Q: What chemical problem does this site on the Salinisphaera shabanensis gamma-glutamylcyclotransferase family protein pose for a nanobody?

The target is: MHQVFVYGTLRPGGRNHHFMATATHLGAYTTPAAFTLLDTGPYPAALDEGKTALVGDVFTVDDDTFAALDRLEDYPVHYTRRKLATDYGDAWVYLWIAAQDPTWPVIDHGDWCRHMREHSDNS

The starting nanobody is: QVQLQESGGGLVQAGGSLRLSCAASGRTSGIIAYAWFRQTPGKEREFVAAIFPGIGIKLYADSVKGRLTISRGNAKNTVSLQMNVLKPDDTAVYYCAAFGTRPVDDPDYWGQGTQVTVSS

Predicted structure:
């Protein structure tokens, strides 16, 4: 079993959340203000630097689910991962390490799901 | 663009079996996972199973473990869902879906669905 912190499409309500179907939801968590959250369009990219707190959720996942998440995140090419201390213990977080597009907007409030809801309403 | 076409649905007695198939066509090179979902009237679409062909990983919803099996089909870009020991609660429209990777993912793709009806 692994603990993972998810801040994007894998969160409840996100378009990839079904890959968490057998996961146990431990709870919501907001990180320290130590990240930058970028909008790539279809999904977010968090940088391991900056002043933004990430809004997300912590899950426990089995080995098969964890392998599927690595594939979905194209680890270790586009995302890397590291341990993050949370209220539920240490959890893996996926962090963007590939080339950045300078036109990607910054999500200042750190909440991908809120960001998507707001931008969907504008279309 | 990717098109998904389900087949193999129908009427079956409880305890029986069906095999659903999903064929993908178009620009399939970016697809990393296929999945089956199902939906009954008045309920939200429910995840059933997923397969990651490149790494040999299969994921199942707890409600279907041991009875439903996702696998690669015989034809290229085909996946199947073997459904055994069917129950009336398995009655639903079954949808095939395909998923890509970051950052060059295409949007998620869905088939039109195929009806499975399990009579008691």
């Amino acid at each position: 079993m692994h603990q993972v912190f998810v801040y994007g499409t894998l969160r409840p309500g996100g378009r990839n959340h079904h890959f968490m179907a057998t996961a146990t939801h431990l709870g919501a968590y907001t990180t320290p203000a130590a990240f930058t959250l970028l909008d790539t369009g279809p999904y977010p990219a968090a940088l391991d630097e900056g002043k933004t707190a990430l809004v997300g959720d912590v899950f426990t996942v089995d080995d098969d689910t964890f392998a599927a998440l690595d594939r979905l995140e194209d680890y270790p090419v586009h995302y890397t991962r590291r341990k993050l201390a949370t209220d539920y213990g240490d959890a893996w977080v996926y962090l963007w390490i590939a080339a950045q597009d300078p036109t990607w907007p910054v999500i200042d409030h750190g909440d991908w799901c809120r960001h998507m809801r707001e931008h969907s309403d504008n279309s | 663009q990717v098109q998904l076409q389900e087949s193999g649905g129908g009427l079956v007695q409880a305890g029986g079996s069906l095999r659903l198939s999903c064929a993908a066509s178009g620009r399939t090179s970016g697809i990393i996972a296929y999945a089956w979902f199902r939906q009954t009237p008045g309920k939200e679409r429910e995840f059933v199973a997923a397969i990651f062909p490149g790494i040999g990983i299969k994921l199942y919803a707890d409600s279907v473990k041991g009875r439903l099996t996702i696998s690669r089909g015989n034809a290229k870009n085909t996946v199947s869902l073997q459904m055994n020991v069917l129950k009336p609660d398995d009655t639903a429209v079954y949808y095939c879906a395909a998923f890509g990777t970051r950052p060059v993912d295409d949007p998620d793709y869905w088939g039109q669905g195929t009806q499975v009806t399990v009579s008691s």

A: The site mixes nonpolar and charged surface. A binder has to cover the target's helical residues H18, F19 and A68 while accommodating the charges of R15, D64, R71, E73 and D74. Numbering is sequential along each chain, with no antibody scheme. All structures and effects here are computed predictions, and no binding has been measured.

Q: In CDR3, P103 rests against the target's Y43, H78 and W96. What does P103→F do?

A: It scores far below the starting design. F103 finds no lasting contact, which suggests that proline's compact ring or its restraint on the loop matters.

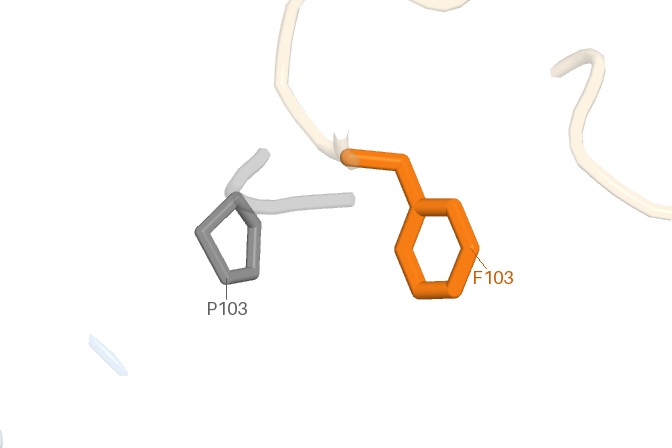
P103→F, with the old binder laid onto the new pose, the old side chain gray and the new one orange; target residues, blue elsewhere, are too distant to draw. In every panel, a dashed line is a polar contact in that particular model; some don't hold up in repeat predictions, and the text doesn't count them.

Q: F52 in CDR2 touches the target's F19, A68 and R71. R102 in CDR3 hydrogen-bonds to target T9, lies against Y43 and Y79, and forms a salt bridge with E73. What about F52→L + R102→K?

A: The variant scores about level with the start, which remains the current lead. L52 keeps A68 and R71, but both it and the binder's F99 lose F19. K102 retains the salt bridge and makes backbone hydrogen bonds with target Y43 and L72, so gains may offset losses.

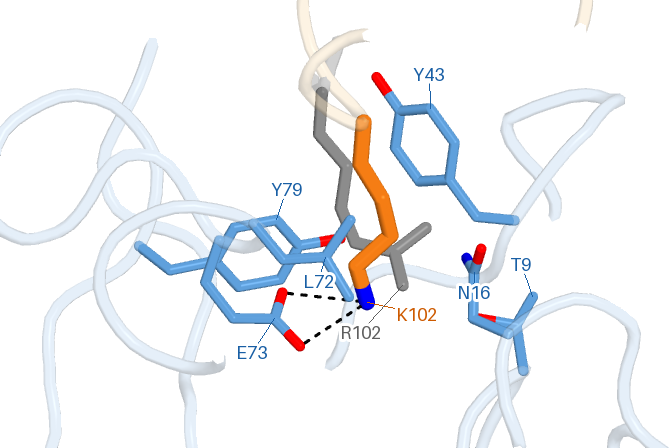
R102→K, with target T9, N16, Y43, L72, E73 and Y79.

Q: And F52→I alone, at that same patch of target F19, A68 and R71?

A: It is a far poorer predicted binder, and no reliable pose emerges. Isoleucine branches close to the backbone and may fit badly where a flat ring sits.

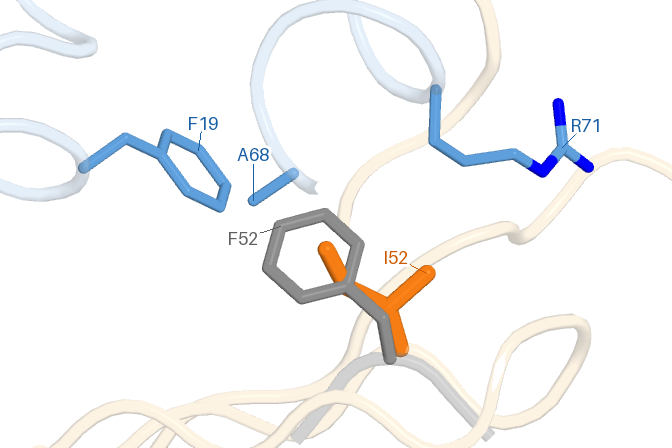
F52→I, with target F19, A68 and R71.

Q: I32 in CDR1 touches target R71 and L72, and I55 in CDR2 also touches R71. How does I32→L + I55→T fare?

A: It scores below the current lead. L32 keeps only R71, T55 has no stable partner, and the binder's R102 loses its salt bridge, although its L59 gains target T65 and A68. Thinner packing around R71 is a plausible cause, but neither substitution is isolated.

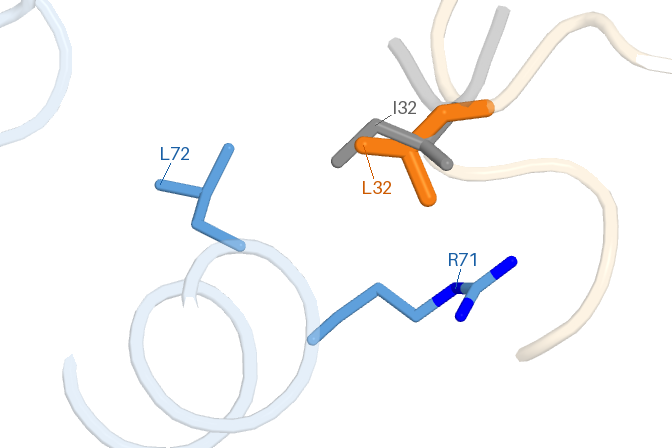
I32→L, with target R71 and L72.

Q: I57 in CDR2 lies against target D64 and A67. What happens with I57→K?

A: The variant is predicted to bind far more weakly and cannot be placed with confidence. Lysine could in principle pair with D64, but this spot may need compact nonpolar packing more than an opposite charge.

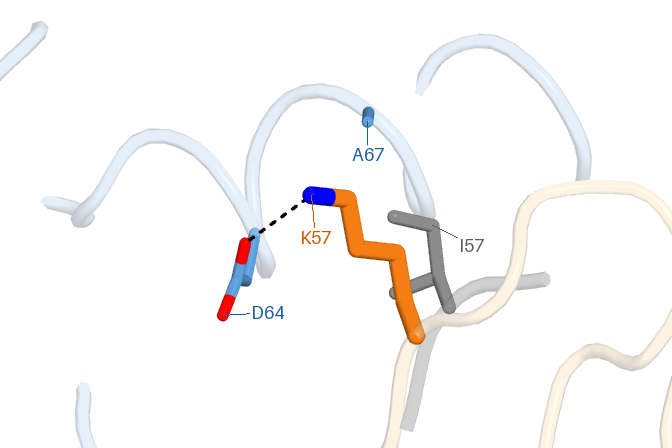
I57→K, with target D64 and A67.

Q: What if F52→Y adds a hydroxyl to the ring facing target F19, A68 and R71?

A: That scores far below the current lead, with no dependable pose. The hydroxyl may lack room, or be buried without a hydrogen-bond partner.

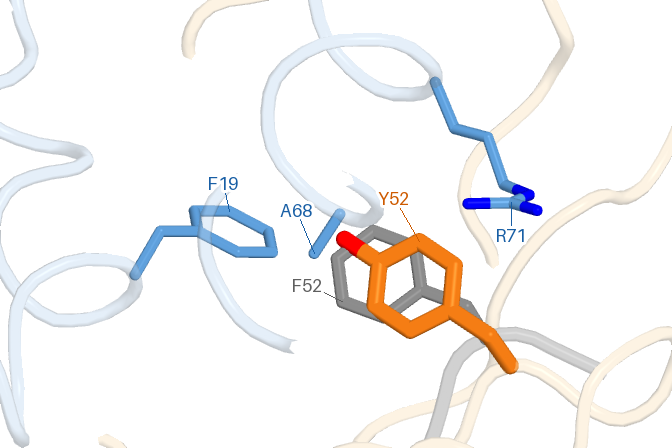
F52→Y, with target F19, A68 and R71.

Q: And F52→Q, replacing that ring with an amide?

A: Predicted binding is much weaker, and the complex is left uncertain. A flexible polar side chain probably substitutes poorly for a hydrophobic ring here.

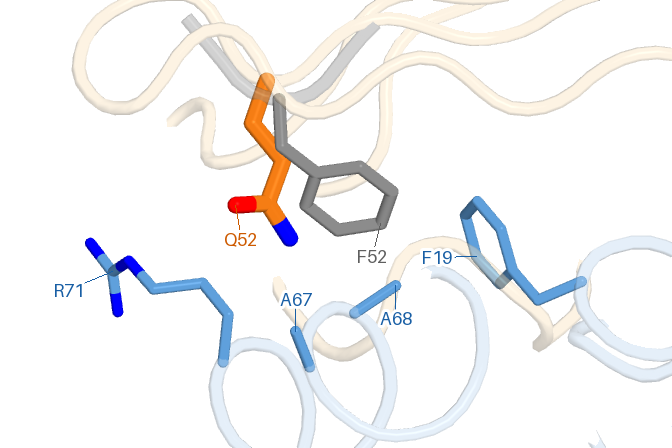
F52→Q, laid onto the earlier design's pose, with target F19, A67, A68 and R71.

Q: F99 in CDR3 sits against target H18 and F19. How does F99→L compare?

A: It is a much poorer predicted binder, without a convincing pose. Leucine is still hydrophobic, so the two target rings seem to call for phenylalanine's size or flat face.

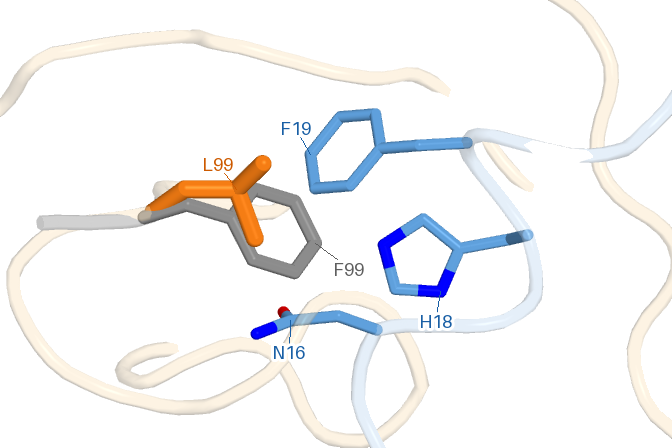
F99→L, laid onto the earlier design's pose, with target N16, H18 and F19.

Q: I57 touches target D64 and A67, while D108 in CDR3 forms a salt bridge with target R15. What does I57→N + D108→Q give?

A: It scores below the current lead. N57 only grazes target D64, A67 and A68, and Q108 trades the salt bridge for hydrogen bonds to target N16 and the R15 backbone. The binder's T101 adds hydrogen bonds to the backbone of target R71 and L72. These apparently do not repay the lost packing and charge pairing, though the two losses cannot be separated.

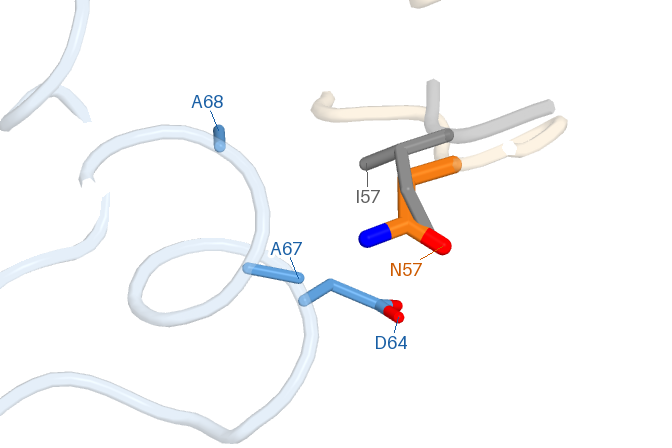
I57→N, with target D64, A67 and A68.

Q: G100 in CDR3 just brushes target L72, and F52 covers target F19, A68 and R71. What about F52→M + G100→L?

A: The pair scores far below the current lead and yields no trustworthy pose. Leucine may crowd the loop where glycine takes up little room, but losing the ring could contribute too.

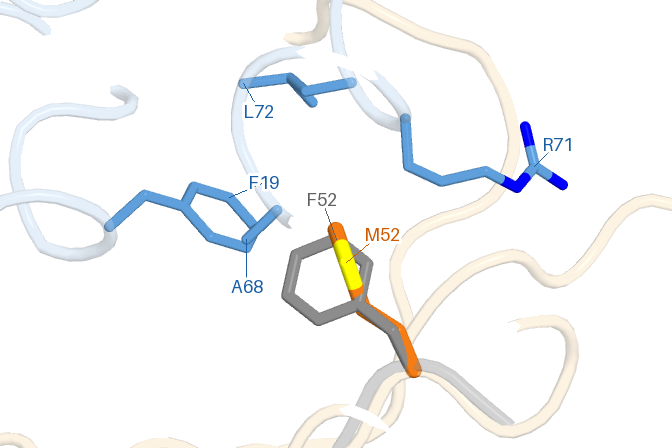
F52→M, with target F19, A68, R71 and L72.

Q: R102→E reverses the charge of the residue that pairs with target E73 and contacts T9, Y43 and Y79. What follows?

A: It is predicted to bind more tightly and becomes the current lead. E102 makes only glancing contact with Y43, while the binder's T101 gains target D74. These contacts do not explain the improvement, since a salt bridge disappears.

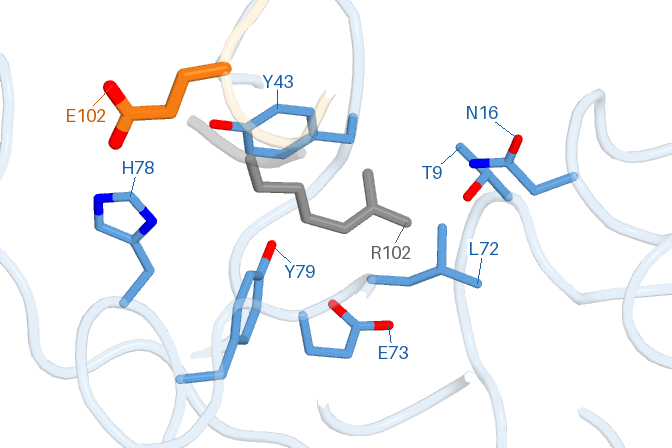
R102→E, with target T9, N16, Y43, L72, E73, H78 and Y79.

Q: With E102 carried forward, what does F99→T do where the ring meets target H18 and F19?

A: It scores far below the current lead, and its placement is unreliable. Like leucine, threonine probably cannot replace the broad aromatic contact.

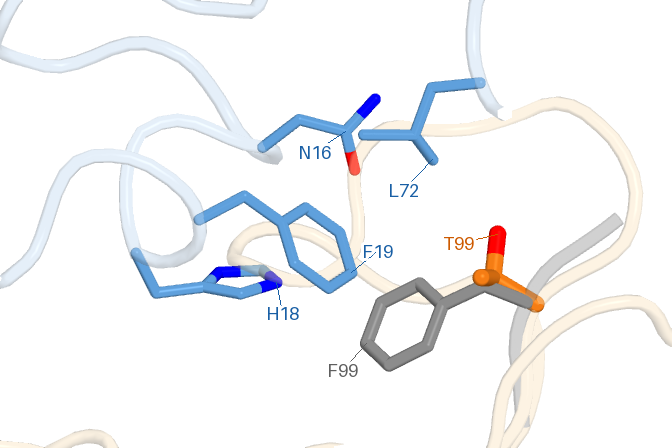
F99→T, laid onto the earlier design's pose, with target N16, H18, F19 and L72.

Q: In CDR2, G54 has no persistent contact, and I57 touches target D64 and A67. How does G54→D + I57→V fare?

A: This is a better predicted binder, and both substitutions join E102 in the current lead. D54 forms a salt bridge with target R71, V57 keeps D64, and the binder's P103 regains target W96. The new charge pair is a likely reason, but neither substitution appears alone.

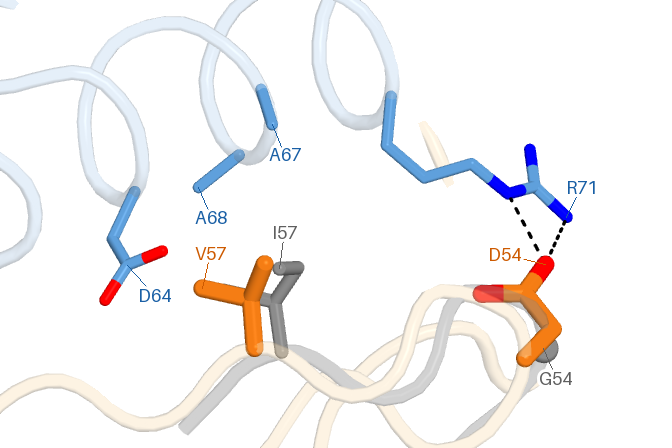
G54→D + I57→V, with target D64, A67, A68 and R71.

Q: I32 now touches target R71, and I55 touches both A67 and R71. What about I32→R + I55→L?

A: Predicted binding is far weaker. R32 gains a salt bridge with target D74 and L55 keeps both partners, but the binder's F47 loses target A21, and its L59 loses target F19 and D64. The nanobody may shift at the expense of packing elsewhere.

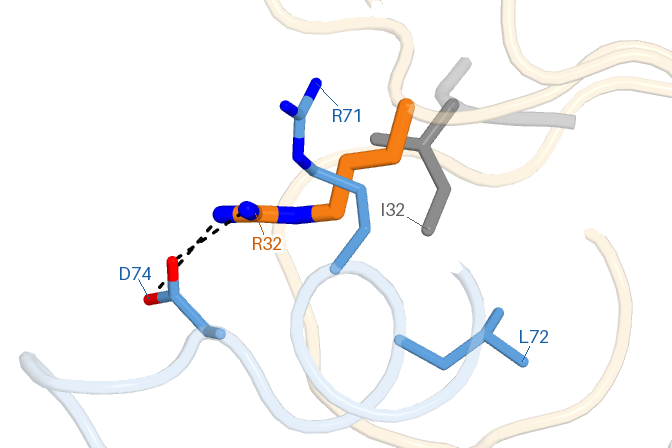
I32→R, with target R71, L72 and D74.

Q: What does F52→M do by itself, where the ring meets target F19, A68 and R71?

A: It scores below the current lead. M52 reaches all three, and the binder's A33 gains F19, so the cost may lie in exchanging a rigid ring for a flexible chain. The steeper fall alongside G100→L hints that leucine adds harm there, although the backgrounds differ.

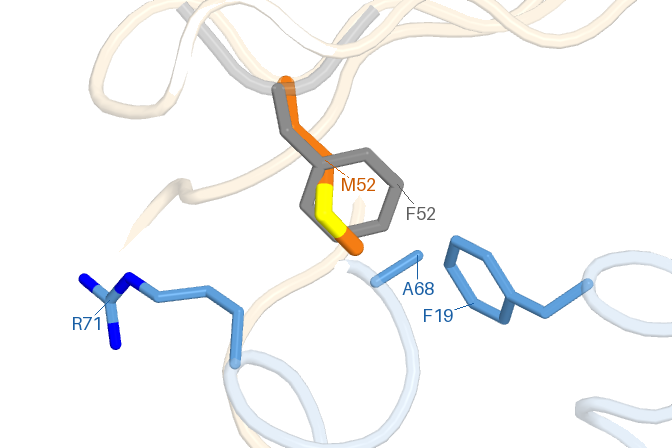
F52→M, with target F19, A68 and R71.

Q: A50 in CDR2 only skims target F19. What comes of A50→F?

A: It is a far poorer predicted binder. F50 does reach F19, but the binder's F52 loses it, I32 loses target R71, and F47 loses target A21. The binder's E102 also nears the like-charged target D74. The added bulk seems to displace existing packing.

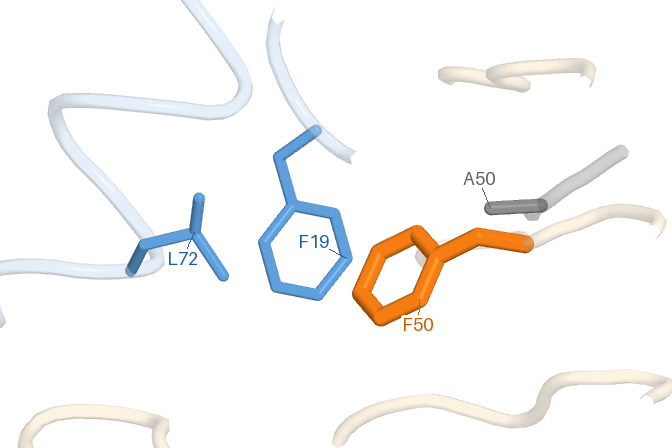
A50→F, with target F19 and L72.

Q: I32 and F52 share target R71, with F52 also on F19 and A68. How does I32→M + F52→W compare?

A: It scores far below the current lead. Both larger residues keep their partners and add target L72. However, the binder's D54 loses its packing against R71, T101 loses target D74, and E102 loses a hydrogen bond to target T9, perhaps because the extra volume pushes neighbors away.

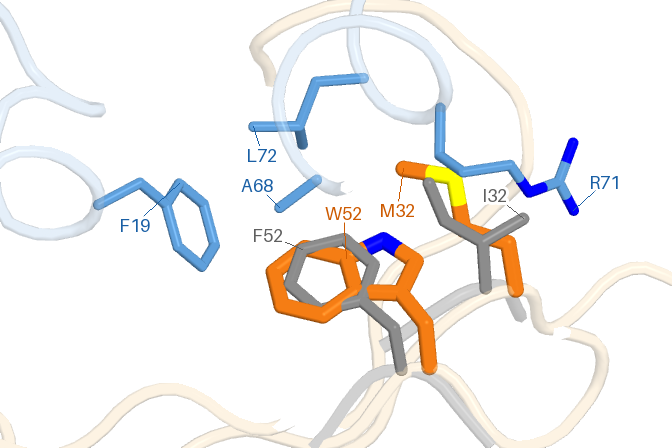
I32→M + F52→W, with target F19, A68, R71 and L72.

Q: Which design is best overall?

A: The one carrying G54→D + I57→V + R102→E, which scores far above the start and has a confidently predicted interface. In this complex, E102 hydrogen-bonds to target T9 and N16 and, backbone to backbone, to L72, despite lying near the like-charged E73.

Its sequence is: QVQLQESGGGLVQAGGSLRLSCAASGRTSGIIAYAWFRQTPGKEREFVAAIFPDIGVKLYADSVKGRLTISRGNAKNTVSLQMNVLKPDDTAVYYCAAFGTEPVDDPDYWGQGTQVTVSS

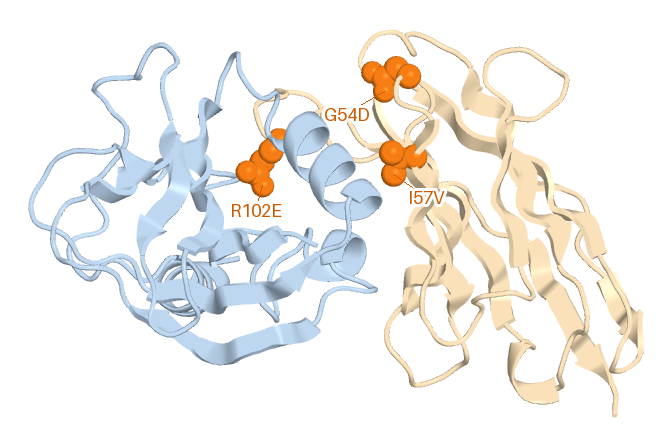
The whole final complex, with the target pale blue, the binder pale orange and the side chains that differ from the start as orange spheres.

Q: What does this target want from a binder?

A: The predictions favor phenylalanine at binder positions 52 and 99, covering target H18, F19, A68 and R71, with framework F37 and F47 also against H18. Among the replacements at 52, only leucine holds level, and that is alongside R102→K. They also favor proline at 103, isoleucine at 32 and 55, a compact nonpolar residue at 57, and small residues at 50 and probably 100.

Around this core, the preferred design is acidic: D54 pairs with target R71, D108 pairs with target R15, and glutamate scores above arginine at 102. The predictions argue against polar groups at 52, 57 and 99, and against bulk that gains one contact while disturbing several others.